Client: Which surface of the target does the binder cover?

Consultant: A mostly helical face of restriction endonuclease subunit S from Bifidobacterium dentium, where hydrophobic side chains lie among charged ones. All structures and shifts in binding here are computed, with no measurement to confirm them.

Client: The target sequence is: MPFDVPENWTWSRLTDCSEAIVDCPHSTPKYFSEDTGYYAIDTNCMDYGWNQTGSRNLSKGEYEVRTVKLVPRPNDLVLSREASIGRAVILRDENYCLGQRVMLIRSGDNLDVKYLQLLLTSPYAWSLYRALNQGTGVKHINVSVIRNMLIPVPPLVEQRRIAAKVSEIRAMLAERFIASAV

The starting design, a two-helix minibinder, is: NPEARAKAVKDILAFILYKELEEDKKNAGKTMSKEDAIKLHEEKMAYLRELLKKTYEEQKAQDEAAAQ

Backbone model:
Amino acid sequence: MPFDVPENWTWSRLTDCSEAIVDCPHSTPKYFSEDTGYYAIDTNCMDYGWNQTGSRNLSKGEYEVRTVKLVPRPNDLVLSREASIGRAVILRDENYCLGQRVMLIRSGDNLDVKYLQLLLTSPYAWSLYRALNQGTGVKHINVSVIRNMLIPVPPLVEQRRIAAKVSEIRAMLAERFIASAV
Amino acid sequence: NPEARAKAVKDILAFILYKELEEDKKNAGKTMSKEDAIKLHEEKMAYLRELLKKTYEEQKAQDEAAAQ
């Protein structure tokens, strides 16, 4: 455990506090240039947060195949496993399925998705990603690493308070150091 | 225990925010000298430590007040 937590907090496996953890189907979808009404999430949707314009168009049949296990919905978290590794976005739209190189996490009733997003992109998470990769850096994130990842689970009120405080501190840093990001 | 809770909150915030500052340092090195990027990073780190200390004290004080 990276640090001690109070008695009313727990370190839990992510799989034990998630409703679902689903990898993308392994097949390569057939994509269309025209808007079909059925969309796939891939890493291009994740470059700057959730980005619909990075999605790809599928046939209805391919969409149905790719949603047999779970139909993604708003508030699901999508994590990049390859290419843009370690990016995590919260889905904001319907009629999407998982494309390639991503996985989906649906948090349970006692896990706030914004709090989970912060943890999955944190130095703690990256230390776990690196530990299973050697050589020139992180090449992929194994789904079992995500399922077995221990996370600190405070009460929901505290999770939301932490997420809000991160936003507040980010704003204060940006204001203090306005020109630094250019 | 108010102290233990406040420390745990601070530790979680640190795990999230320190990574962001490391990425900022890498990106700054692309647009300014290495020396300037390091100096800016140190200033950001000092400020972040100050904010986390303040958050710890505020959280502890709130929890102590609620316990009364």
């Amino acid at each position: 455990m990276p640090f001690d937590v109070p008695e009313n907090w727990t370190w839990s496996r992510l799989t034990d506090c998630s409703e679902a953890i689903v990898d993308c189907p392994h097949s390569t979808p057939k994509y269309f240039s025209e808007d079909t009404g059925y969309y796939a999430i891939d890493t291009n949707c994740m470059d700057y947060g959730w980005n619909q314009t990075g999605s790809r168009n599928l046939s209805k049949g391919e969409y149905e195949v790719r949603t047999v296990k779970l139909v993604p919905r708003p508030n699901d978290l999508v994590l990049s496993r390859e290419a843009s590794i370690g990016r995590a976005v919260i889905l904001r739209d319907e009629n999407y399925c998982l494309g390639q190189r991503v996985m989906l996490i649906r948090s349970g009733d006692n896990l706030d998705v914004k709090y989970l997003q912060l943890l999955l992109t944190s130095p703690y998470a990256w230390s776990l990603y690196r530990a299973l990769n050697q050589g020139t850096g992180v090449k992929h994130i194994n789904v079992s690493v995500i399922r077995n990842m221990l996370i600190p689970v405070p009460p929901l009120v505290e999770q939301r308070r932490i997420a809000a405080k991160v936003s507040e501190i980010r704003a204060m840093l940006a204001e203090r150091f306005i020109a630094s990001a250019v | 225990n108010p102290e233990a809770r406040a420390k745990a909150v601070k530790d979680i915030l640190a795990f999230i925010l320190y990574k962001e500052l490391e990425e900022d340092k890498k990106n700054a090195g692309k647009t300014m000298s290495k020396e300037d990027a390091i100096k800016l990073h140190e200033e950001k780190m000092a400020y972040l430590r100050e904010l986390l200390k303040k958050t710890y004290e505020e959280q502890k004080a709130q929890d102590e007040a609620a316990a009364q």

What does p.Leu17Met do in the binder's first helix?

Consultant: Predicted binding is about the same. Methionine keeps leucine's contact with target Ile169 and also reaches Arg170, but binder Leu40 leaves target Ser180. The change is not kept.

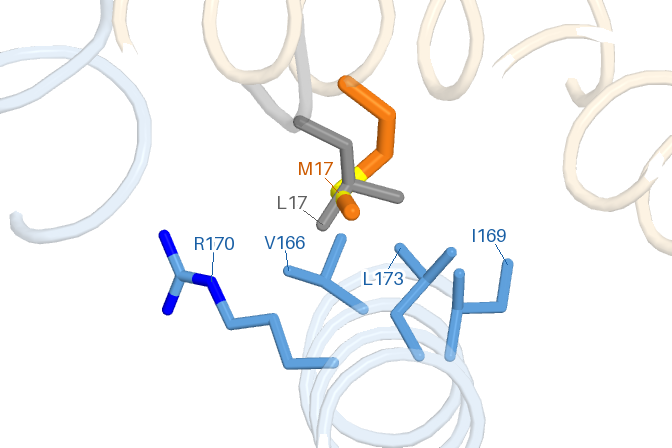
Binder p.Leu17Met near target Ile169 and Arg170, with the old side chain gray, the new one orange and target residues blue. These views use one predicted model apiece and draw its polar contacts as dashes; the discussion ignores those that don't recur across predictions.

Client: And p.Leu21Phe, further along that helix?

Consultant: Predicted affinity rises, and this becomes the working design. Leucine only grazes target Leu173, and phenylalanine has no lasting target contact, so the effect may be indirect. Binder Ile12, Ile16 and Leu17 gain packing against target Tyr115, Leu119 and Arg170 respectively, although binder Glu20 loses its salt bridge to Arg170.

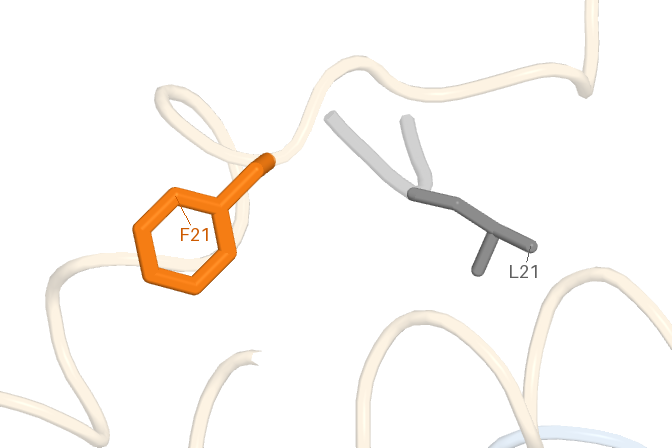
Binder p.Leu21Phe, with the old binder laid onto the new pose and no target residue close enough to draw.

Client: What about p.Ala8Val + p.Glu22Lys + p.Asn27Arg?

Consultant: Predicted binding is much weaker. Valine sits against target Pro6 and Trp9 as alanine does, while positions 22 and 27 stay off the target. Binder Asp11 loses target Phe3, and Ile12 loses target Tyr115 and Pro152. The branched valine might nudge the helix, but no single change can be blamed.

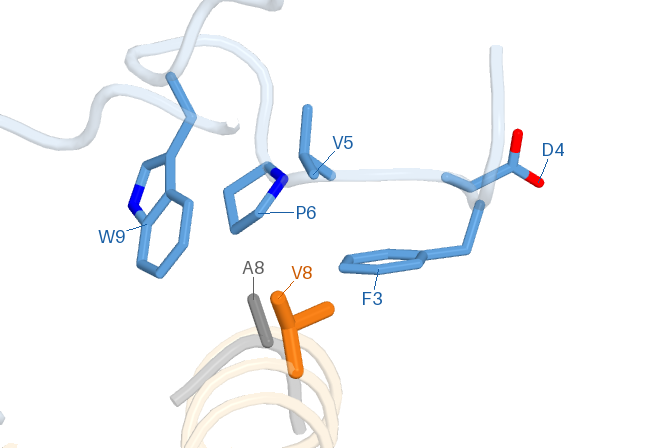
Binder p.Ala8Val beside target Pro6 and Trp9.

Client: How does p.Ile16Glu + p.Tyr18Leu + p.Asn27Lys fare?

Consultant: Predicted affinity falls sharply. Ile16 nestles among target Leu118, Leu119 and Val166. Glutamate keeps only Leu118, adding a hydrogen bond to target Thr121 and a salt bridge to Arg170. Positions 18 and 27 hardly touch the target, and binder Asp11 and Ile12 again lose contacts. Lost hydrophobic packing may matter in this pose, though the changes are not separated.

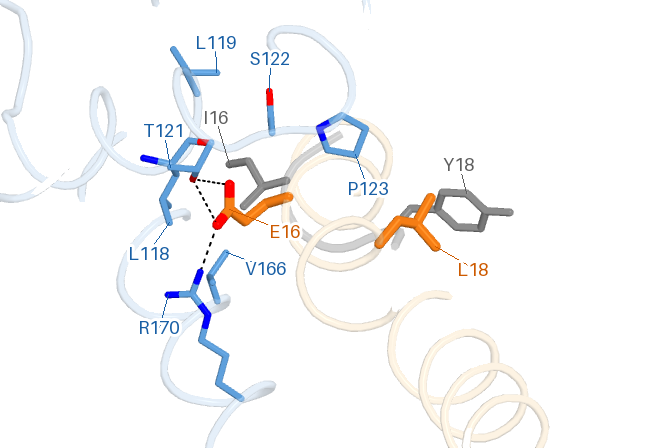
Binder p.Ile16Glu + p.Tyr18Leu near target Leu118, Thr121, Pro123 and Arg170.

Client: What happens with p.Arg5Asp?

Consultant: This mutant's predicted binding is far weaker. Arg5 pairs with target Glu158 while lying near the like-charged Arg161; aspartate reverses that, bridging to Arg161 but sitting close to Glu158. The pose shifts, and binder Ala8 and Val9 leave target Trp9. New contacts from binder Asn1 and Ala4 apparently do not compensate.

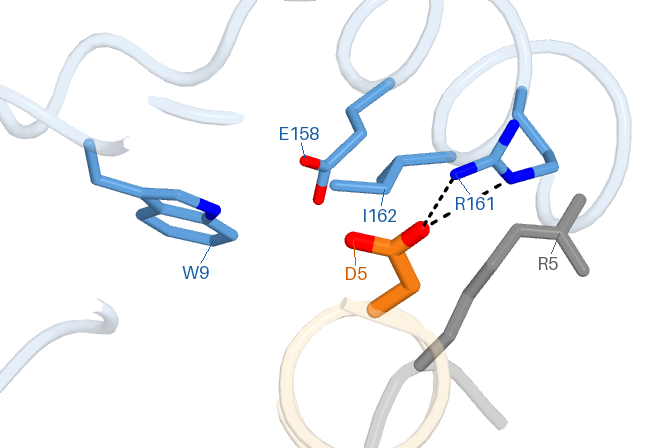
Binder p.Arg5Asp near target Glu158 and Arg161, with the old binder laid onto the new pose.

Client: And p.Arg5Asp + p.Ile16Glu + p.Gln59Phe?

Consultant: Predicted binding is stronger, making this the working design. The pose shifts, with Asp5 again bridging to target Arg161. Glu16 trades isoleucine's hydrophobic patch for target Trp50 and a salt bridge to Arg170. In the second helix, Gln59 only brushes target Glu158 and Arg161, whereas Phe59 lies against Arg161 and Lys165 and makes a backbone hydrogen bond to Arg161.

The long stems of those basic residues can cushion a ring. Since Asp5 alone lowers predicted affinity, Glu16, Phe59 or both probably support the shifted pose.

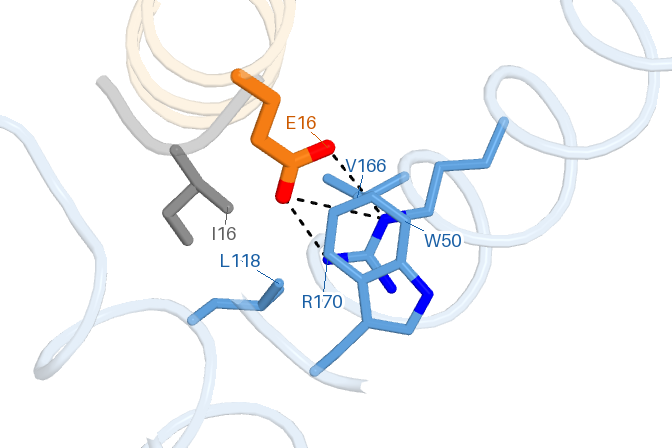
Binder p.Ile16Glu near target Trp50, Leu118, Val166 and Arg170, with the old binder laid onto the new pose.

Client: What does p.Glu23Phe + p.Glu43Trp + p.Tyr47Val give?

Consultant: Predicted affinity holds level, so the working design stays. Tryptophan keeps glutamate's contact with target Phe177 and adds Ser180. Valine retains target Arg176 but exchanges Phe177 for Leu173, and position 23 makes no stable contact. Gains and losses may cancel.

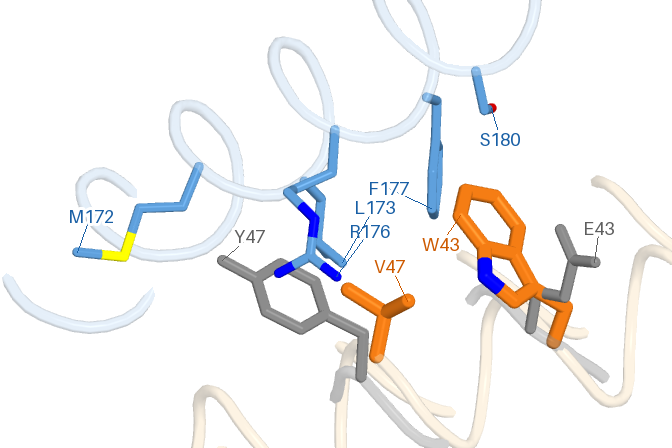
Binder p.Glu43Trp + p.Tyr47Val near target Leu173, Arg176, Phe177 and Ser180.

Client: How about p.Phe15Tyr?

Consultant: There is no real shift in predicted binding, and Phe15 remains. Either ring rests on target Ser122, Pro123 and Trp126. Tyrosine adds a hydrogen bond to target Arg130, perhaps merely replacing one with water.

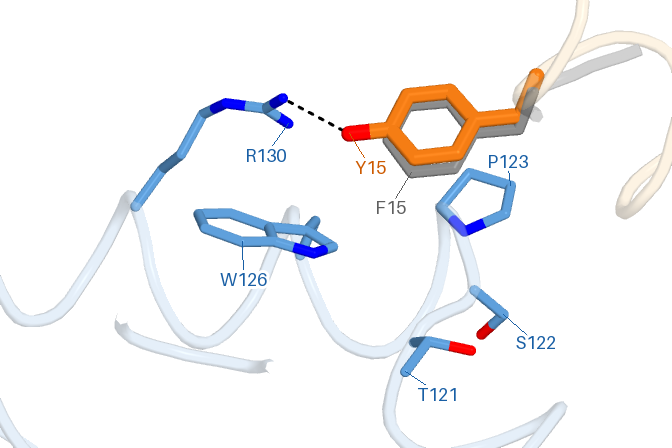
Binder p.Phe15Tyr beside target Pro123, Trp126 and Arg130.

Client: And p.Leu13Phe + p.Leu17Ile + p.Glu23Arg?

Consultant: A steep fall in predicted affinity follows. Leu13 packs against target Val166 and Ile169, but phenylalanine instead meets Tyr115, Leu118, Leu119 and Ile162. Position 17 moves from skimming target Leu173 to contacting Arg170, while 23 stays clear. The ring may be too bulky for leucine's place, though its effect is not isolated.

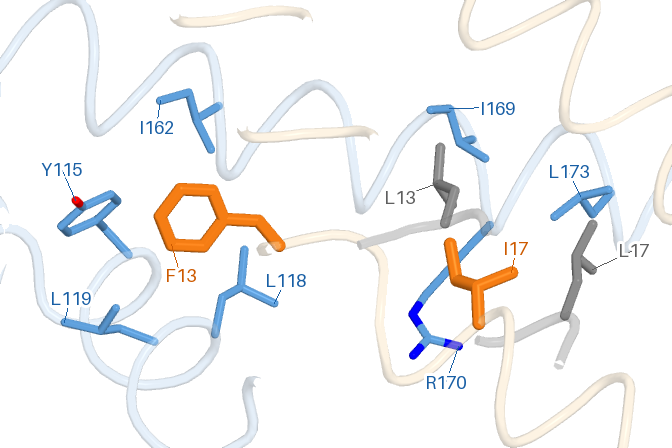
Binder p.Leu13Phe + p.Leu17Ile near target Leu118, Ile162, Ile169 and Arg170, with the old binder laid onto the new pose.

Client: What does p.Gln62Glu do?

Consultant: It leaves predicted binding essentially unchanged and is not adopted. A hydrogen bond to target Arg161 becomes a salt bridge. Binder Asp5 and Asp63 already pair with that arginine, so further negative charge may add little.

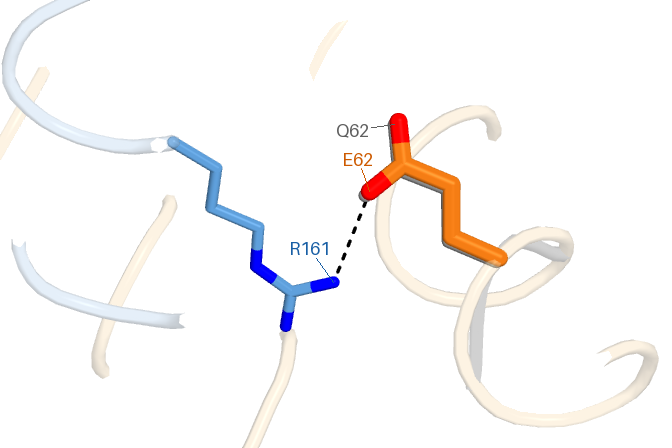
Binder p.Gln62Glu beside target Arg161.

Client: What about p.Asp5Trp + p.Leu52Met + p.Gln62Asp?

Consultant: Predicted binding is weaker. Tryptophan packs against target Glu158 and Arg161 and hydrogen-bonds to Glu158, but gives up aspartate's salt bridge. Asp62 forms one with Arg161, and position 52 still just skims target Ile169. Binder Asn1 and Phe59 lose their backbone hydrogen bonds, possibly because the large ring crowds this end.

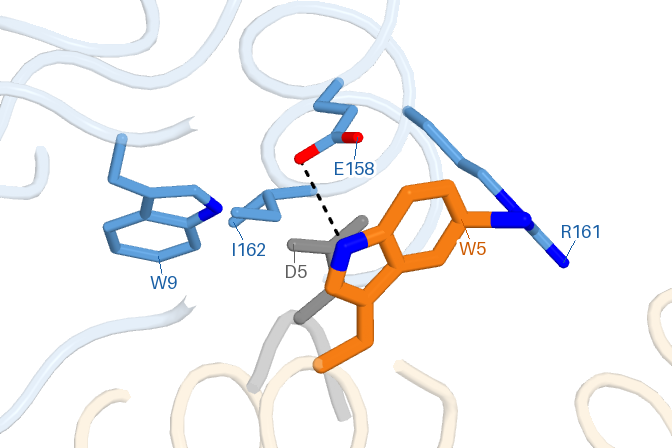
Binder p.Asp5Trp near target Glu158 and Arg161.

Client: And p.Glu23Ser?

Consultant: Predicted affinity is much as before, so Glu23 stays. Neither side chain has a settled contact with the target.

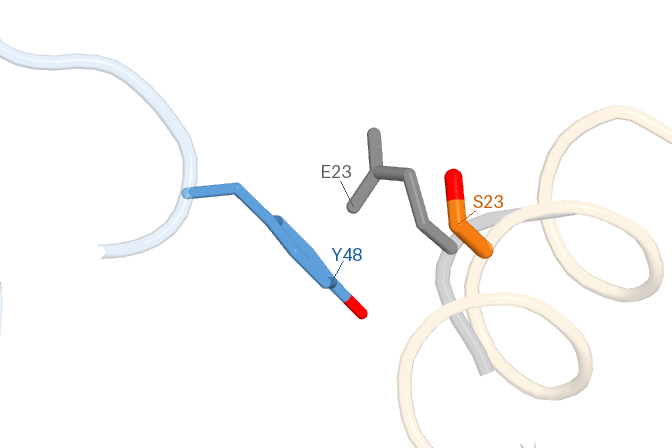
Binder p.Glu23Ser with target Tyr48.

Client: How does p.Leu13Val fare?

Consultant: Predicted binding is comparable, and leucine is retained. The smaller valine still reaches target Val166 and Ile169, which seems sufficient, and binder Leu17 now rests on target Leu173.

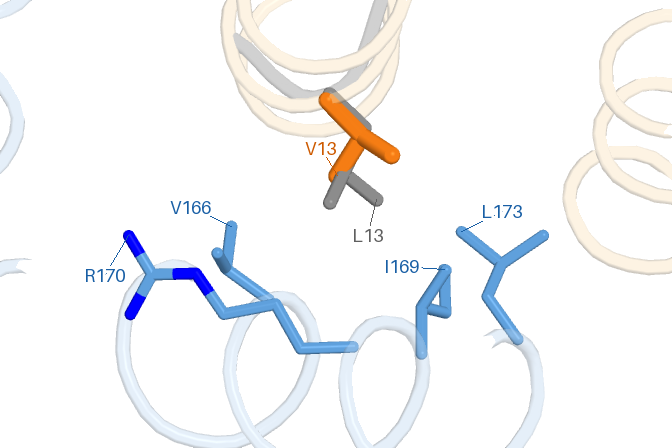
Binder p.Leu13Val near target Val166, Ile169 and Leu173.

Client: What happens with p.Glu23Ala?

Consultant: Predicted affinity hardly moves, and the working design stands. Alanine suits helices, but like glutamate here it does not engage the target.

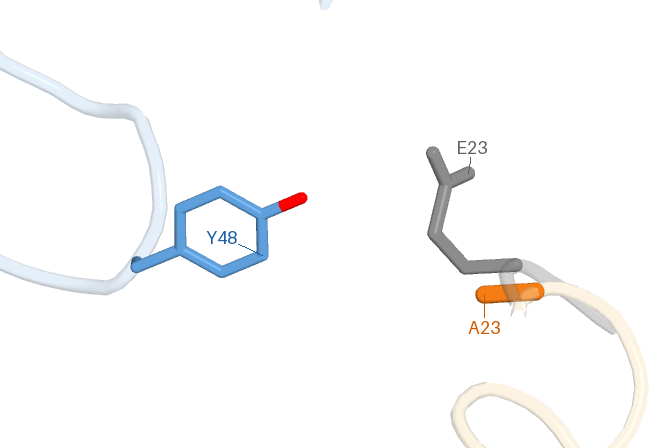
Binder p.Glu23Ala with target Tyr48.

Client: And p.Glu23Asn + p.Leu51Phe + p.Phe59Thr?

Consultant: Predicted binding is far weaker, with no reliable placement from which to read new contacts. The mutant enlarges Leu51, which fits against target Ile169 and Met172, and removes the ring lying on target Arg161 and Lys165. Either seems a likelier cause than the tolerant position 23.

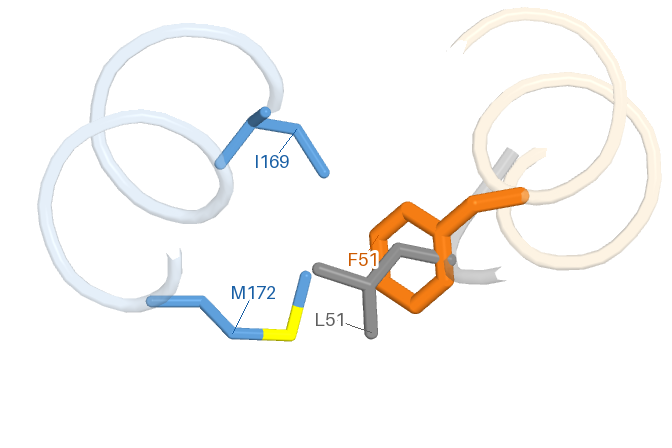
Binder p.Leu51Phe with target Ile169 and Met172.

Client: What does p.Ala4Tyr + p.Asp5Tyr + p.Glu23Phe give?

Consultant: Predicted affinity falls. Tyr4 keeps alanine's contact with target Pro6 but exchanges Trp9 for target Asp4 and Val5. Tyr5 hydrogen-bonds to target Glu158 and loses the salt bridge to Arg161, while Phe23 stays off the target. As with Trp5, binder Asn1 and Phe59 lose their backbone hydrogen bonds, which suggests that bulk fits poorly here.

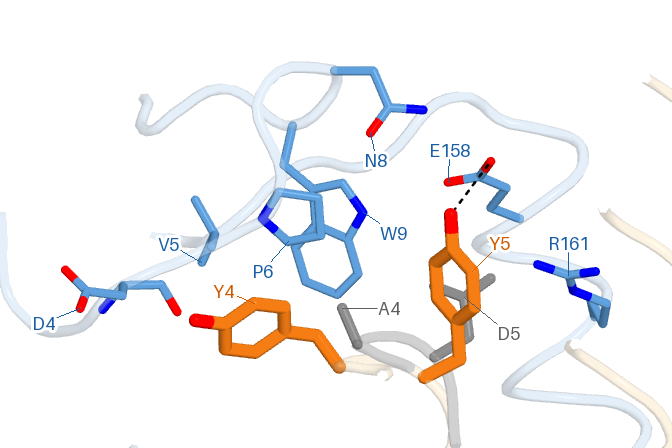
Binder p.Ala4Tyr + p.Asp5Tyr near target Pro6, Trp9, Glu158 and Arg161.

Client: Which design is best overall?

Consultant: The one carrying p.Arg5Asp + p.Ile16Glu + p.Leu21Phe + p.Gln59Phe. Its predicted binding is much stronger than the starting design's, and its interface is modelled with confidence.

Its sequence is: NPEADAKAVKDILAFELYKEFEEDKKNAGKTMSKEDAIKLHEEKMAYLRELLKKTYEEFKAQDEAAAQ

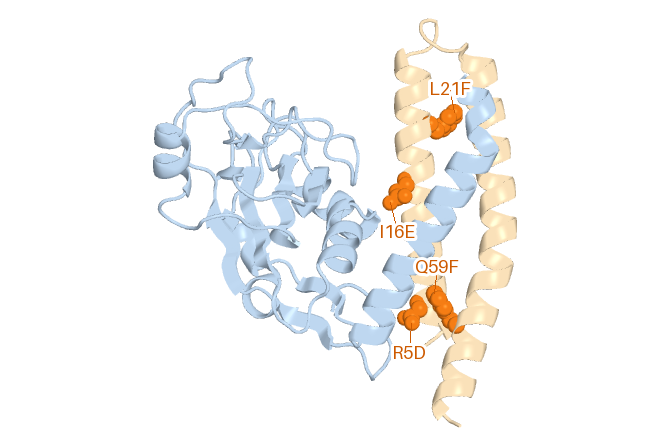
The whole final complex, with the target pale blue, the binder pale orange and side chains that differ from the start as orange spheres.

Client: So what does this target want from a binder?

Consultant: The predictions favor aliphatic side chains at binder positions 9, 12, 13 and 51, covering target Leu118, Ile162, Val166, Ile169 and Met172; leucine or valine serves at 13. An aromatic ring at 15 covers target Pro123 and Trp126, and Phe21 appears to help indirectly.

Around that core, they favor Asp5, Glu16 and Phe59 as a set, with the acids meeting target Arg161 and Arg170 and the ring lying on Arg161 and Lys165. Binder positions 43 and 47, near target Phe177, allow some variation, as do 23 and 62.

Avoid introducing Asp5 alone. Be wary of large rings at 4, 5, 13 and 51, though these appear only alongside other changes, and do not assume that an extra polar contact will raise predicted affinity.